# A nanobody at the edge of a bacterial cupin domain

The starting design is a 123-residue nanobody that sits against a group of strands and loops on a bacterial cupin type-2 domain-containing protein. All structures and binding effects described here are computed, and none has been measured.

Target sequence: MSTPAKPTVFIDNDRVVVTEWRFAPGASTGWHRHGHDYVVVPLMDGKVKLLTKDGETLAEMKKGVPYYRSEGVEHDVINANDGEYAFIEIELK

Starting nanobody, numbered sequentially rather than by an antibody scheme: DVQLVESGGGLVQPGGSLRLSCAASGRALSDYDLGWFRQAPGKEREFIGAIDRHNGNLYYALSEYGRFTISRDNSKNTLYLQMNSLRPEDTAVYYCAASSDGNPLEKEYYGYWGQGTLVTVSS

Predicted starting complex, target first:
């Protein structure tokens, strides 16, 4: 059984939702579908495992180096590090 | 539109290495998320890995982790796949692909595909 990742919403207005996601080792967001385009900003170097309908992927994350994803992404995000991991997610309404 | 042409496939013995190239024309590779896929006989085309166009972040299928390396040379408009420790189950047609859709991990988000290059791993 996986521990759920902890979301903390920092900003929620007419244009954006900004959420910190914090993960104990092995913690997971659970399967979800994004209703908006979004940007992820890693808070530390590390790796996440991404489960999608096409399989399991390991993503290498770089502190402060953001990436962009389109609305409709459907996946489960899992902390693949030995320690705590975290990133900021910015959803664009 | 970008056109993609793979090369470097061939026959290799188990444990061997190959480097595949994907030459692009028409548009710069830096405009796209870029991926490598493969299709073994009788199977669906499967994701191998990808490189994000904005930041160069790398993504690899877990099944192949540690054996394959993706790189890109924008000055030559070419994407590469370095394959090491090859096994007979790596035998497949290998495809490069390009996407502007912002999801580099799933084949349905790729709109541009090469014709493929055959890799055969056999003793």
């Amino acid at each position: 059984m996986s521990t759920p990742a902890k979301p903390t919403v920092f900003i929620d207005n007419d244009r954006v939702v900004v959420t910190e996601w914090r993960f104990a080792p092995g913690a997971s967001t659970g399967w979800h579908r994004h209703g908006h385009d979004y940007v992820v900003v890693p808070l530390m170097d590390g790796k996440v495992k991404l489960l999608t309908k096409d399989g399991e992927t390991l993503a290498e994350m770089k502190k402060g180096v953001p990436y962009y994803r389109s609305e409709g992404v459907e996946h489960d995000v899992i902390n693949a590090n030995d320690g705590e991991y975290a990133f900021i997610e910015i959803e664009l309404k | 539109d970008v056109q993609l042409v793979e090369s470097g496939g061939g026959l290799v013995q188990p444990g061997g290495s190959l480097r595949l190239s994907c030459a692009a024309s028409g548009r710069a590779l830096s405009d796209y998320d870029l991926g490598w896929f493969r299709q073994a006989p009788g199977k669906e085309r499967e994701f191998i890995g990808a490189i994000d166009r904005h930041n160069g972040n790398l993504y690899y299928a877990l099944s192949e982790y540690g054996r394959f390396t993706i790189s890109r040379d924008n000055s030559k408009n070419t994407l590469y796949l370095q394959m090491n420790s090859l096994r007979p189950e790596d035998t497949a047609v290998y495809y490069c692909a390009a996407s502007s859709d912002g999801n580099p991990l799933e084949k349905e988000y790729y709109g541009y595909w090469g014709q493929g290059t055959l890799v055969t791993v056999s003793s």

The nanobody's framework runs alongside a target strand, with Y60 and L62 forming backbone hydrogen bonds to target L58 and E56. From CDR2, D52 makes a salt bridge to target R69, and Y59 hydrogen-bonds to the same arginine. CDR3 stretches from target S70, across L50 and T57, to the charged pair K53 and D54. This design is the current lead until a mutant betters it.

## Around target R69

The mutant L58V/P104E leaves predicted binding about the same. In CDR2, binder L58 only grazes the target, and valine there finds no lasting contact. In CDR3, P104 rests against target R69, whereas glutamate forms a salt bridge with it. A hydrogen bond to target S70 also passes from the backbone of binder D101 to that of G102, and binder L105 leaves target T57. Gains and losses may cancel, and neither change is kept.

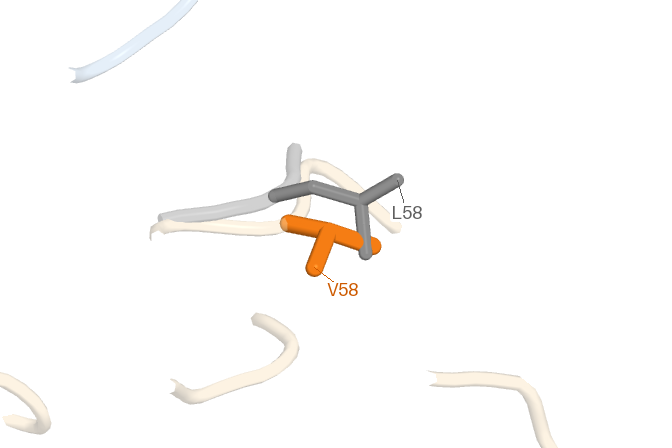
The L58V change, with no target residue near enough to draw; close-ups show old side chains in gray, new ones in orange and target residues in blue. Only one of the repeated predictions is pictured each time, with dashes for its possible hydrogen bonds; the discussion ignores those that don't recur across predictions.

P104V gives a poorer predicted binder than the starting design. Proline lies against target R69, but the valine mutant cannot be placed reliably, so its contacts are unknown. Proline restricts the backbone and may help shape this part of CDR3, so similar size and greasiness need not make valine a substitute. P104 stays.

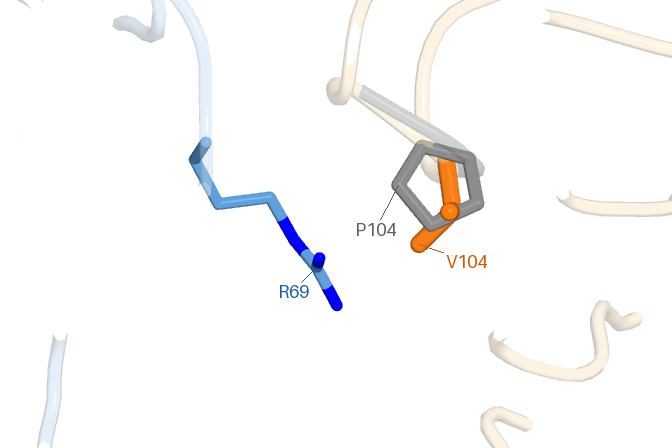
Binder P104V beside target R69.

With G102F, predicted binding is stronger. Glycine at this CDR3 position offers only a backbone hydrogen bond to target S70. Phenylalanine preserves that bond and lays its ring against target Y68, R69 and S70, while its backbone takes over the hydrogen bond to S70 from binder D101. The likely benefit is that the ring covers surface that glycine leaves open. This mutant becomes the current lead.

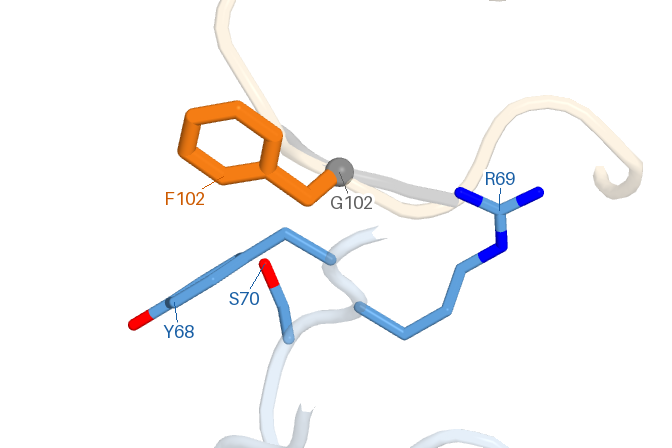
Binder G102F with target Y68, R69 and S70.

D52M makes predicted binding much weaker. The CDR2 aspartate pairs with the positive charge of target R69, which methionine merely brushes. Binder F102 also loses its close fit against target S70. A longer, uncharged side chain appears to suit this spot badly and may disturb the neighboring loop, so the current lead keeps D52.

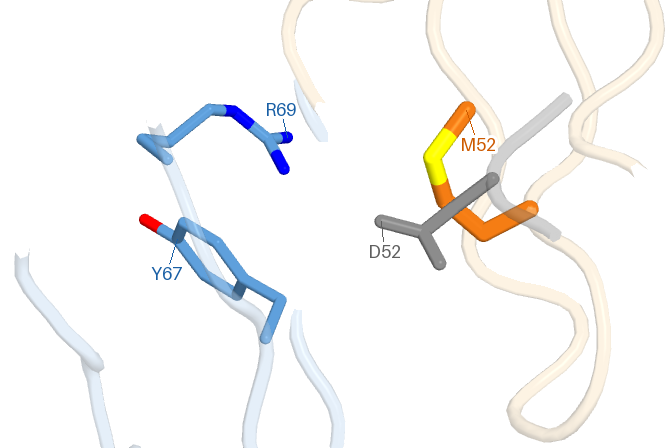
Binder D52M near target Y67 and R69.

## CDR3 along target Y68 to V73

The double mutant L58I/F102I is a far poorer predicted binder and is set aside. In the current lead, binder L58 hardly meets the target, while F102 covers target Y68 through S70. No dependable model of the new complex emerges. Trading a flat ring for a branched side chain is a plausible cause, although the two changes cannot be separated.

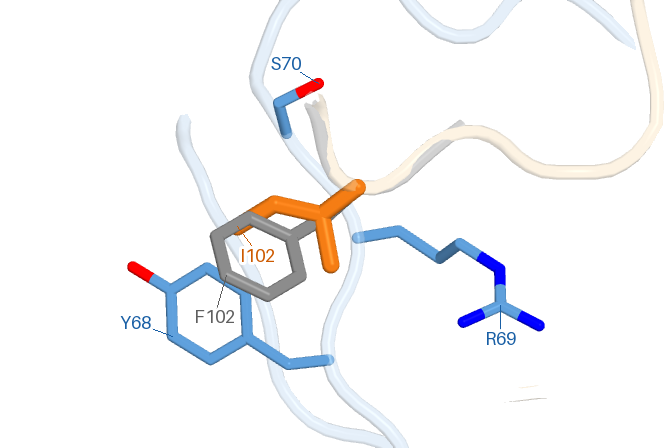
The F102I change with target Y68, R69 and S70.

Predicted binding is also much weaker with N103D. Both asparagine and aspartate at this CDR3 position lean on target V73, and the only contact lost is between binder L105 and target T57. That hardly explains so large an effect. Since the side chains are nearly identical in shape, the added negative charge may be costly here. N103 is retained.

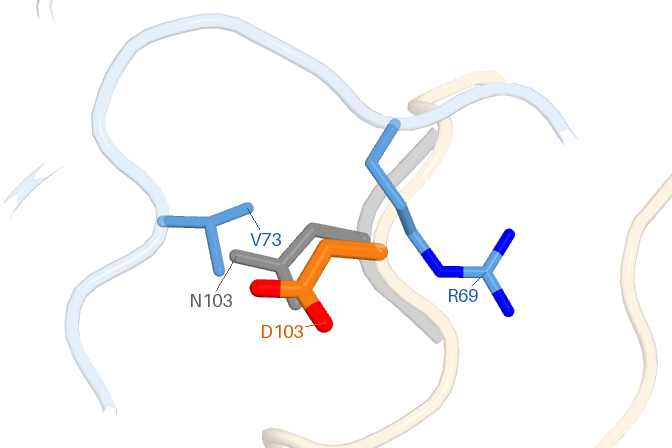
Binder N103D near target R69 and V73.

F102Q yields a poorer predicted binder. Glutamine keeps the backbone bond to target S70 and still meets Y68, but it lacks the ring's broad contact with R69 and S70. Binder L105 also slips off target T57. The comparison suggests that the backbone bond is only part of what position 102 contributes, and phenylalanine remains.

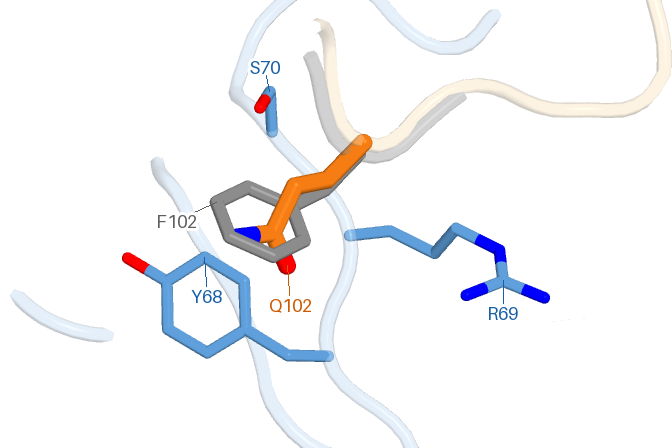
Binder F102Q alongside target Y68, R69 and S70.

With P104D, predicted binding is weaker. Aspartate replaces proline's snug contact with target R69 by a salt bridge, and binder L105 loses touch with target T57. Glutamate makes the same exchange in L58V/P104E without a net gain. A charge pair here may not repay the cost of shedding water and giving up proline's rigidity. The change is dropped.

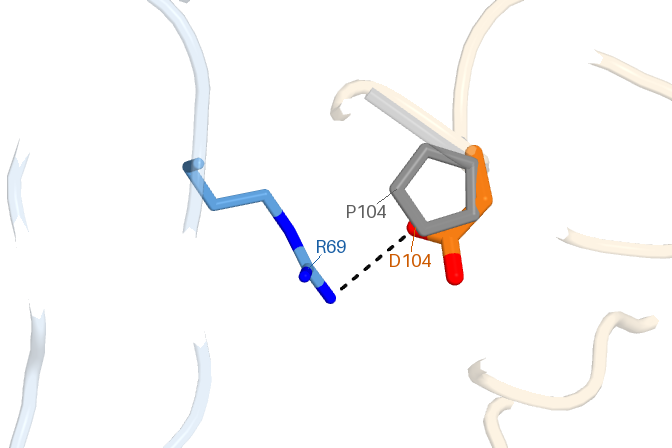
Binder P104D next to target R69.

## The target's K53–D54 turn and its flanking strands

L105Y/K107Y produces a much poorer predicted binder. In the current lead's CDR3, L105 nestles against target L50 and T57, and K107 forms a salt bridge with target D54. The mutant's placement is too uncertain to reveal new contacts. Extra bulk at 105, the missing charge at 107, or both could be responsible, and neither change is adopted.

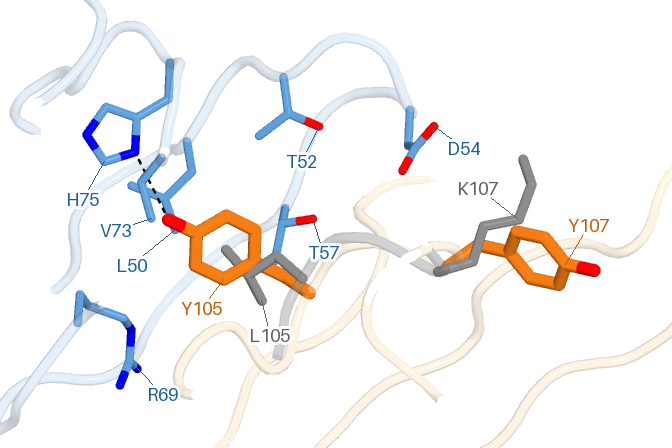
Binder L105Y/K107Y among target residues including L50, T52, D54 and T57.

At the same positions, L105T/K107F makes predicted binding far weaker. Threonine only skims target T52 and T57, losing leucine's fit against L50 and T57. Phenylalanine scarcely reaches target D54 and cannot replace lysine's salt bridge. A nonpolar contact and a charge pair disappear together, so their shares of the loss are unknown. The current lead stands.

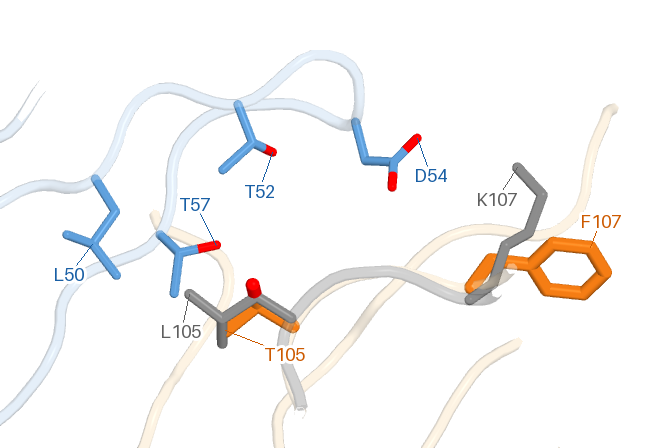
Binder L105T/K107F with target L50, T52, D54 and T57.

The mutant Y59L/F102W is a poorer predicted binder. Leucine at CDR2 position 59 keeps tyrosine's contact with target A59 and adds T57, but gives up the hydrogen bond to R69. Tryptophan at 102 reproduces phenylalanine's contacts, and binder N57 gains a hydrogen bond to the backbone of target E60. These contacts do not show which change is at fault, and both are discarded.

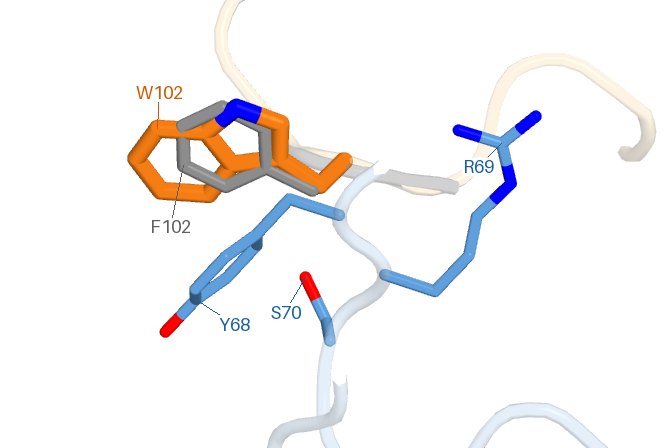
The F102W change beside target Y68, R69 and S70.

Predicted binding becomes much weaker with E106K. This CDR3 glutamate forms a salt bridge with target K53, although it also lies near the like charge of D54. Lysine could in principle pair with D54, but the mutant has no trustworthy modelled arrangement. The result suggests that complementing K53 matters more at this position, and E106 stays.

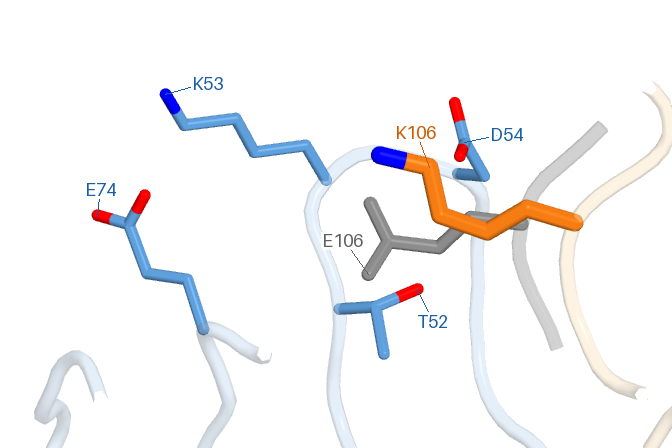
Binder E106K with target T52, K53, D54 and E74.

Y59F gives a better predicted binder. Removing the hydroxyl ends the hydrogen bond to target R69, while the ring stays on target A59 and now meets Y67. The salt bridge from binder D52 to R69 also disappears. In exchange, binder N57 hydrogen-bonds to the backbone of target P66, and binder Y60 and Y65 settle against target E60 and K47, respectively. Release from R69 may let CDR2 and the adjoining framework seat more favorably. The current lead now carries Y59F and G102F.

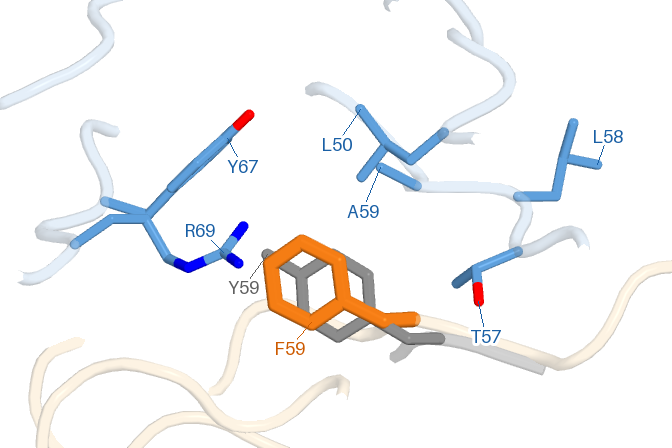
Binder Y59F among target residues including T57, A59, Y67 and R69.

## CDR2 and CDR3 along target P66 to V73

N103K leads to weaker predicted binding. Lysine keeps asparagine's contact with target V73, adds G72, and hydrogen-bonds to S70 and the backbone of E71. Elsewhere, binder D52 regains its salt bridge and F59 reaches target L50 and T57. However, binder N57 and L58 lose hydrogen bonds to the backbone at target P66 and E60, and binder F47 leaves target T57. The local gains seem to come at the expense of the wider fit, so N103 remains.

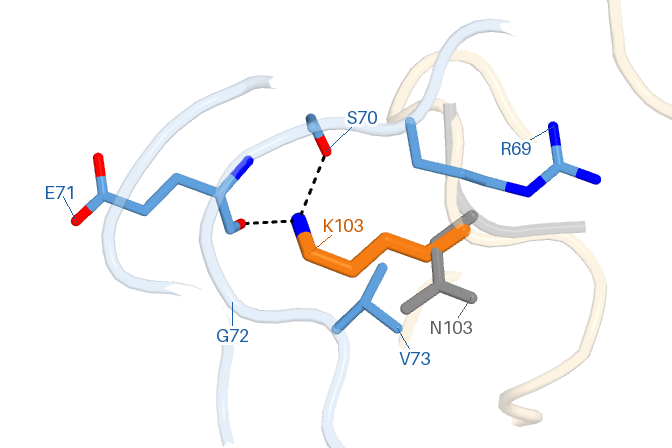
Binder N103K beside target R69 through V73.

For F102Y/L105I, predicted binding is stronger. Tyrosine holds the ring contact with target Y68 and R69 and the bond to the S70 backbone, though it loses phenylalanine's other contacts with S70. Isoleucine touches target T57 but no longer L50. The contacts do not explain the gain, and neither change can be credited alone. Both preserve the general character of their positions, and both join Y59F in the current lead.

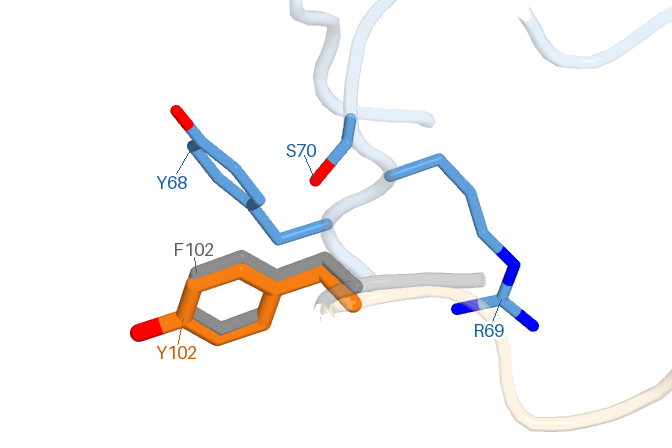
The F102Y change with target Y68, R69 and S70.

Y102N is a far poorer predicted binder. Asparagine still touches target Y68 but loses both R69 and the backbone bond to S70. Binder N57, Y60 and L62 also lose contacts with target P66, E60 and L58, respectively. The return of the D52 salt bridge and extra contacts from binder F59 and I105 evidently do not compensate. The ring may help hold the CDR3 backbone against the target, and Y102 is kept.

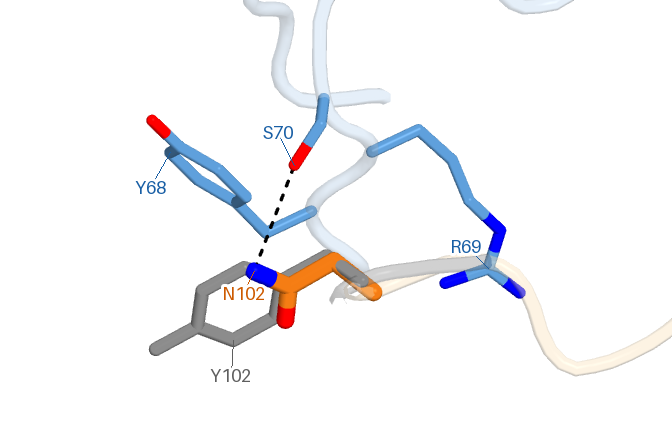
Binder Y102N near target Y68, R69 and S70.

The reversal F59Y makes predicted binding much weaker. Tyrosine adds target L50 and T57 to phenylalanine's contact with A59 and restores the hydrogen bond to R69. Binder D52 again pairs with R69, and I105 reaches target L50. Yet binder N57 loses target P66, L62 loses target L58, and Y65 trades its close fit on target K47 for a hydrogen bond. The comparison favors phenylalanine in both directions, supporting the idea that the hydroxyl encourages a less favorable seating. F59 stays.

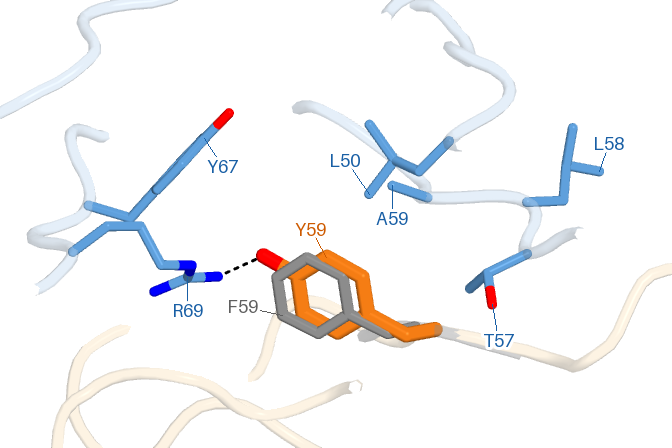
Binder F59Y among target residues including L50, T57, A59 and R69.

With H54N/Y102D, the nanobody is a much poorer predicted binder. CDR2 position 54 only brushes target Y68, as either histidine or asparagine. Aspartate at 102 keeps Y68 but loses R69 and the S70 backbone bond. Binder N57 and Y60 let go of target P66 and E60, while D52 and F59 pick up target R69 and T57. The resemblance to Y102N points toward position 102, though H54N may contribute. Neither change is carried forward.

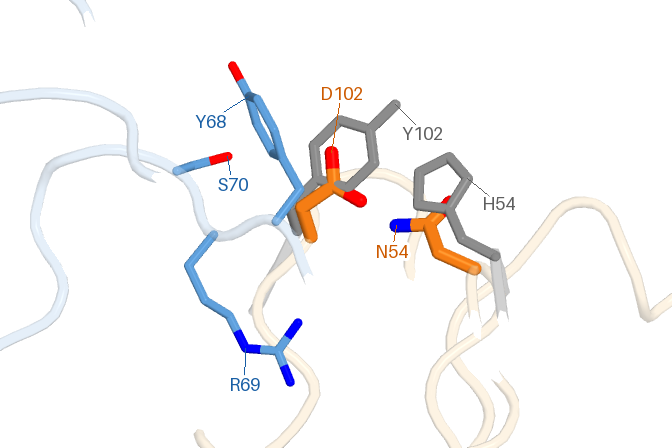
Binder H54N/Y102D with target Y68, R69 and S70.

## The whole interface

The best design overall carries Y59F/G102Y/L105I. It is a far better predicted binder than the starting nanobody, and its interface is modelled with confidence.

Final sequence: DVQLVESGGGLVQPGGSLRLSCAASGRALSDYDLGWFRQAPGKEREFIGAIDRHNGNLFYALSEYGRFTISRDNSKNTLYLQMNSLRPEDTAVYYCAASSDYNPIEKEYYGYWGQGTLVTVSS

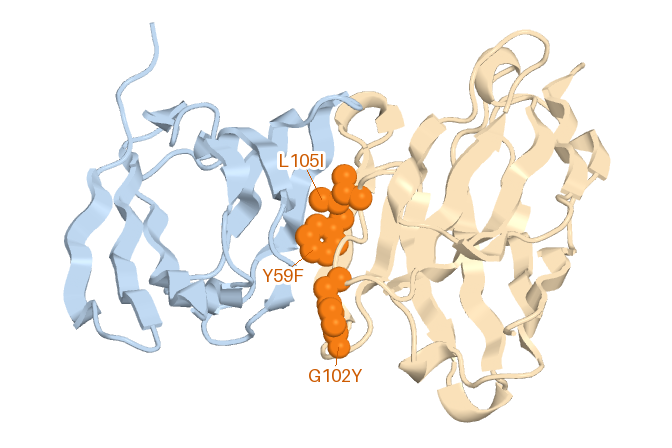
The final complex, with the target pale blue, the binder pale orange and the side chains that differ from the start as orange spheres.

The predictions favor a binder that pairs its backbone with the target strand from E56 to E60, here through binder positions 58, 60 and 62, while N55 and N57 hydrogen-bond to the backbone of target P66. At position 59, facing target A59, they prefer phenylalanine to tyrosine. At 102 they favor phenylalanine or tyrosine lying over target Y68 and R69, with the backbone bond to S70 intact.

Further along CDR3, the favored pattern is neutral asparagine at 103, proline at 104 and leucine or isoleucine at 105 against target T57. Glutamate at 106 and lysine at 107 complement target K53 and D54, though the evidence for 105 and 107 comes only from paired changes. Aspartate is preferred to methionine at 52, even though its salt bridge is absent from the final model.

The predictions argue against nonaromatic polar side chains at 102, a charge at 103 and charge reversal at 106. They also give no reason to collect extra polar bonds to target R69, which appear to matter less than how the whole binding surface sits.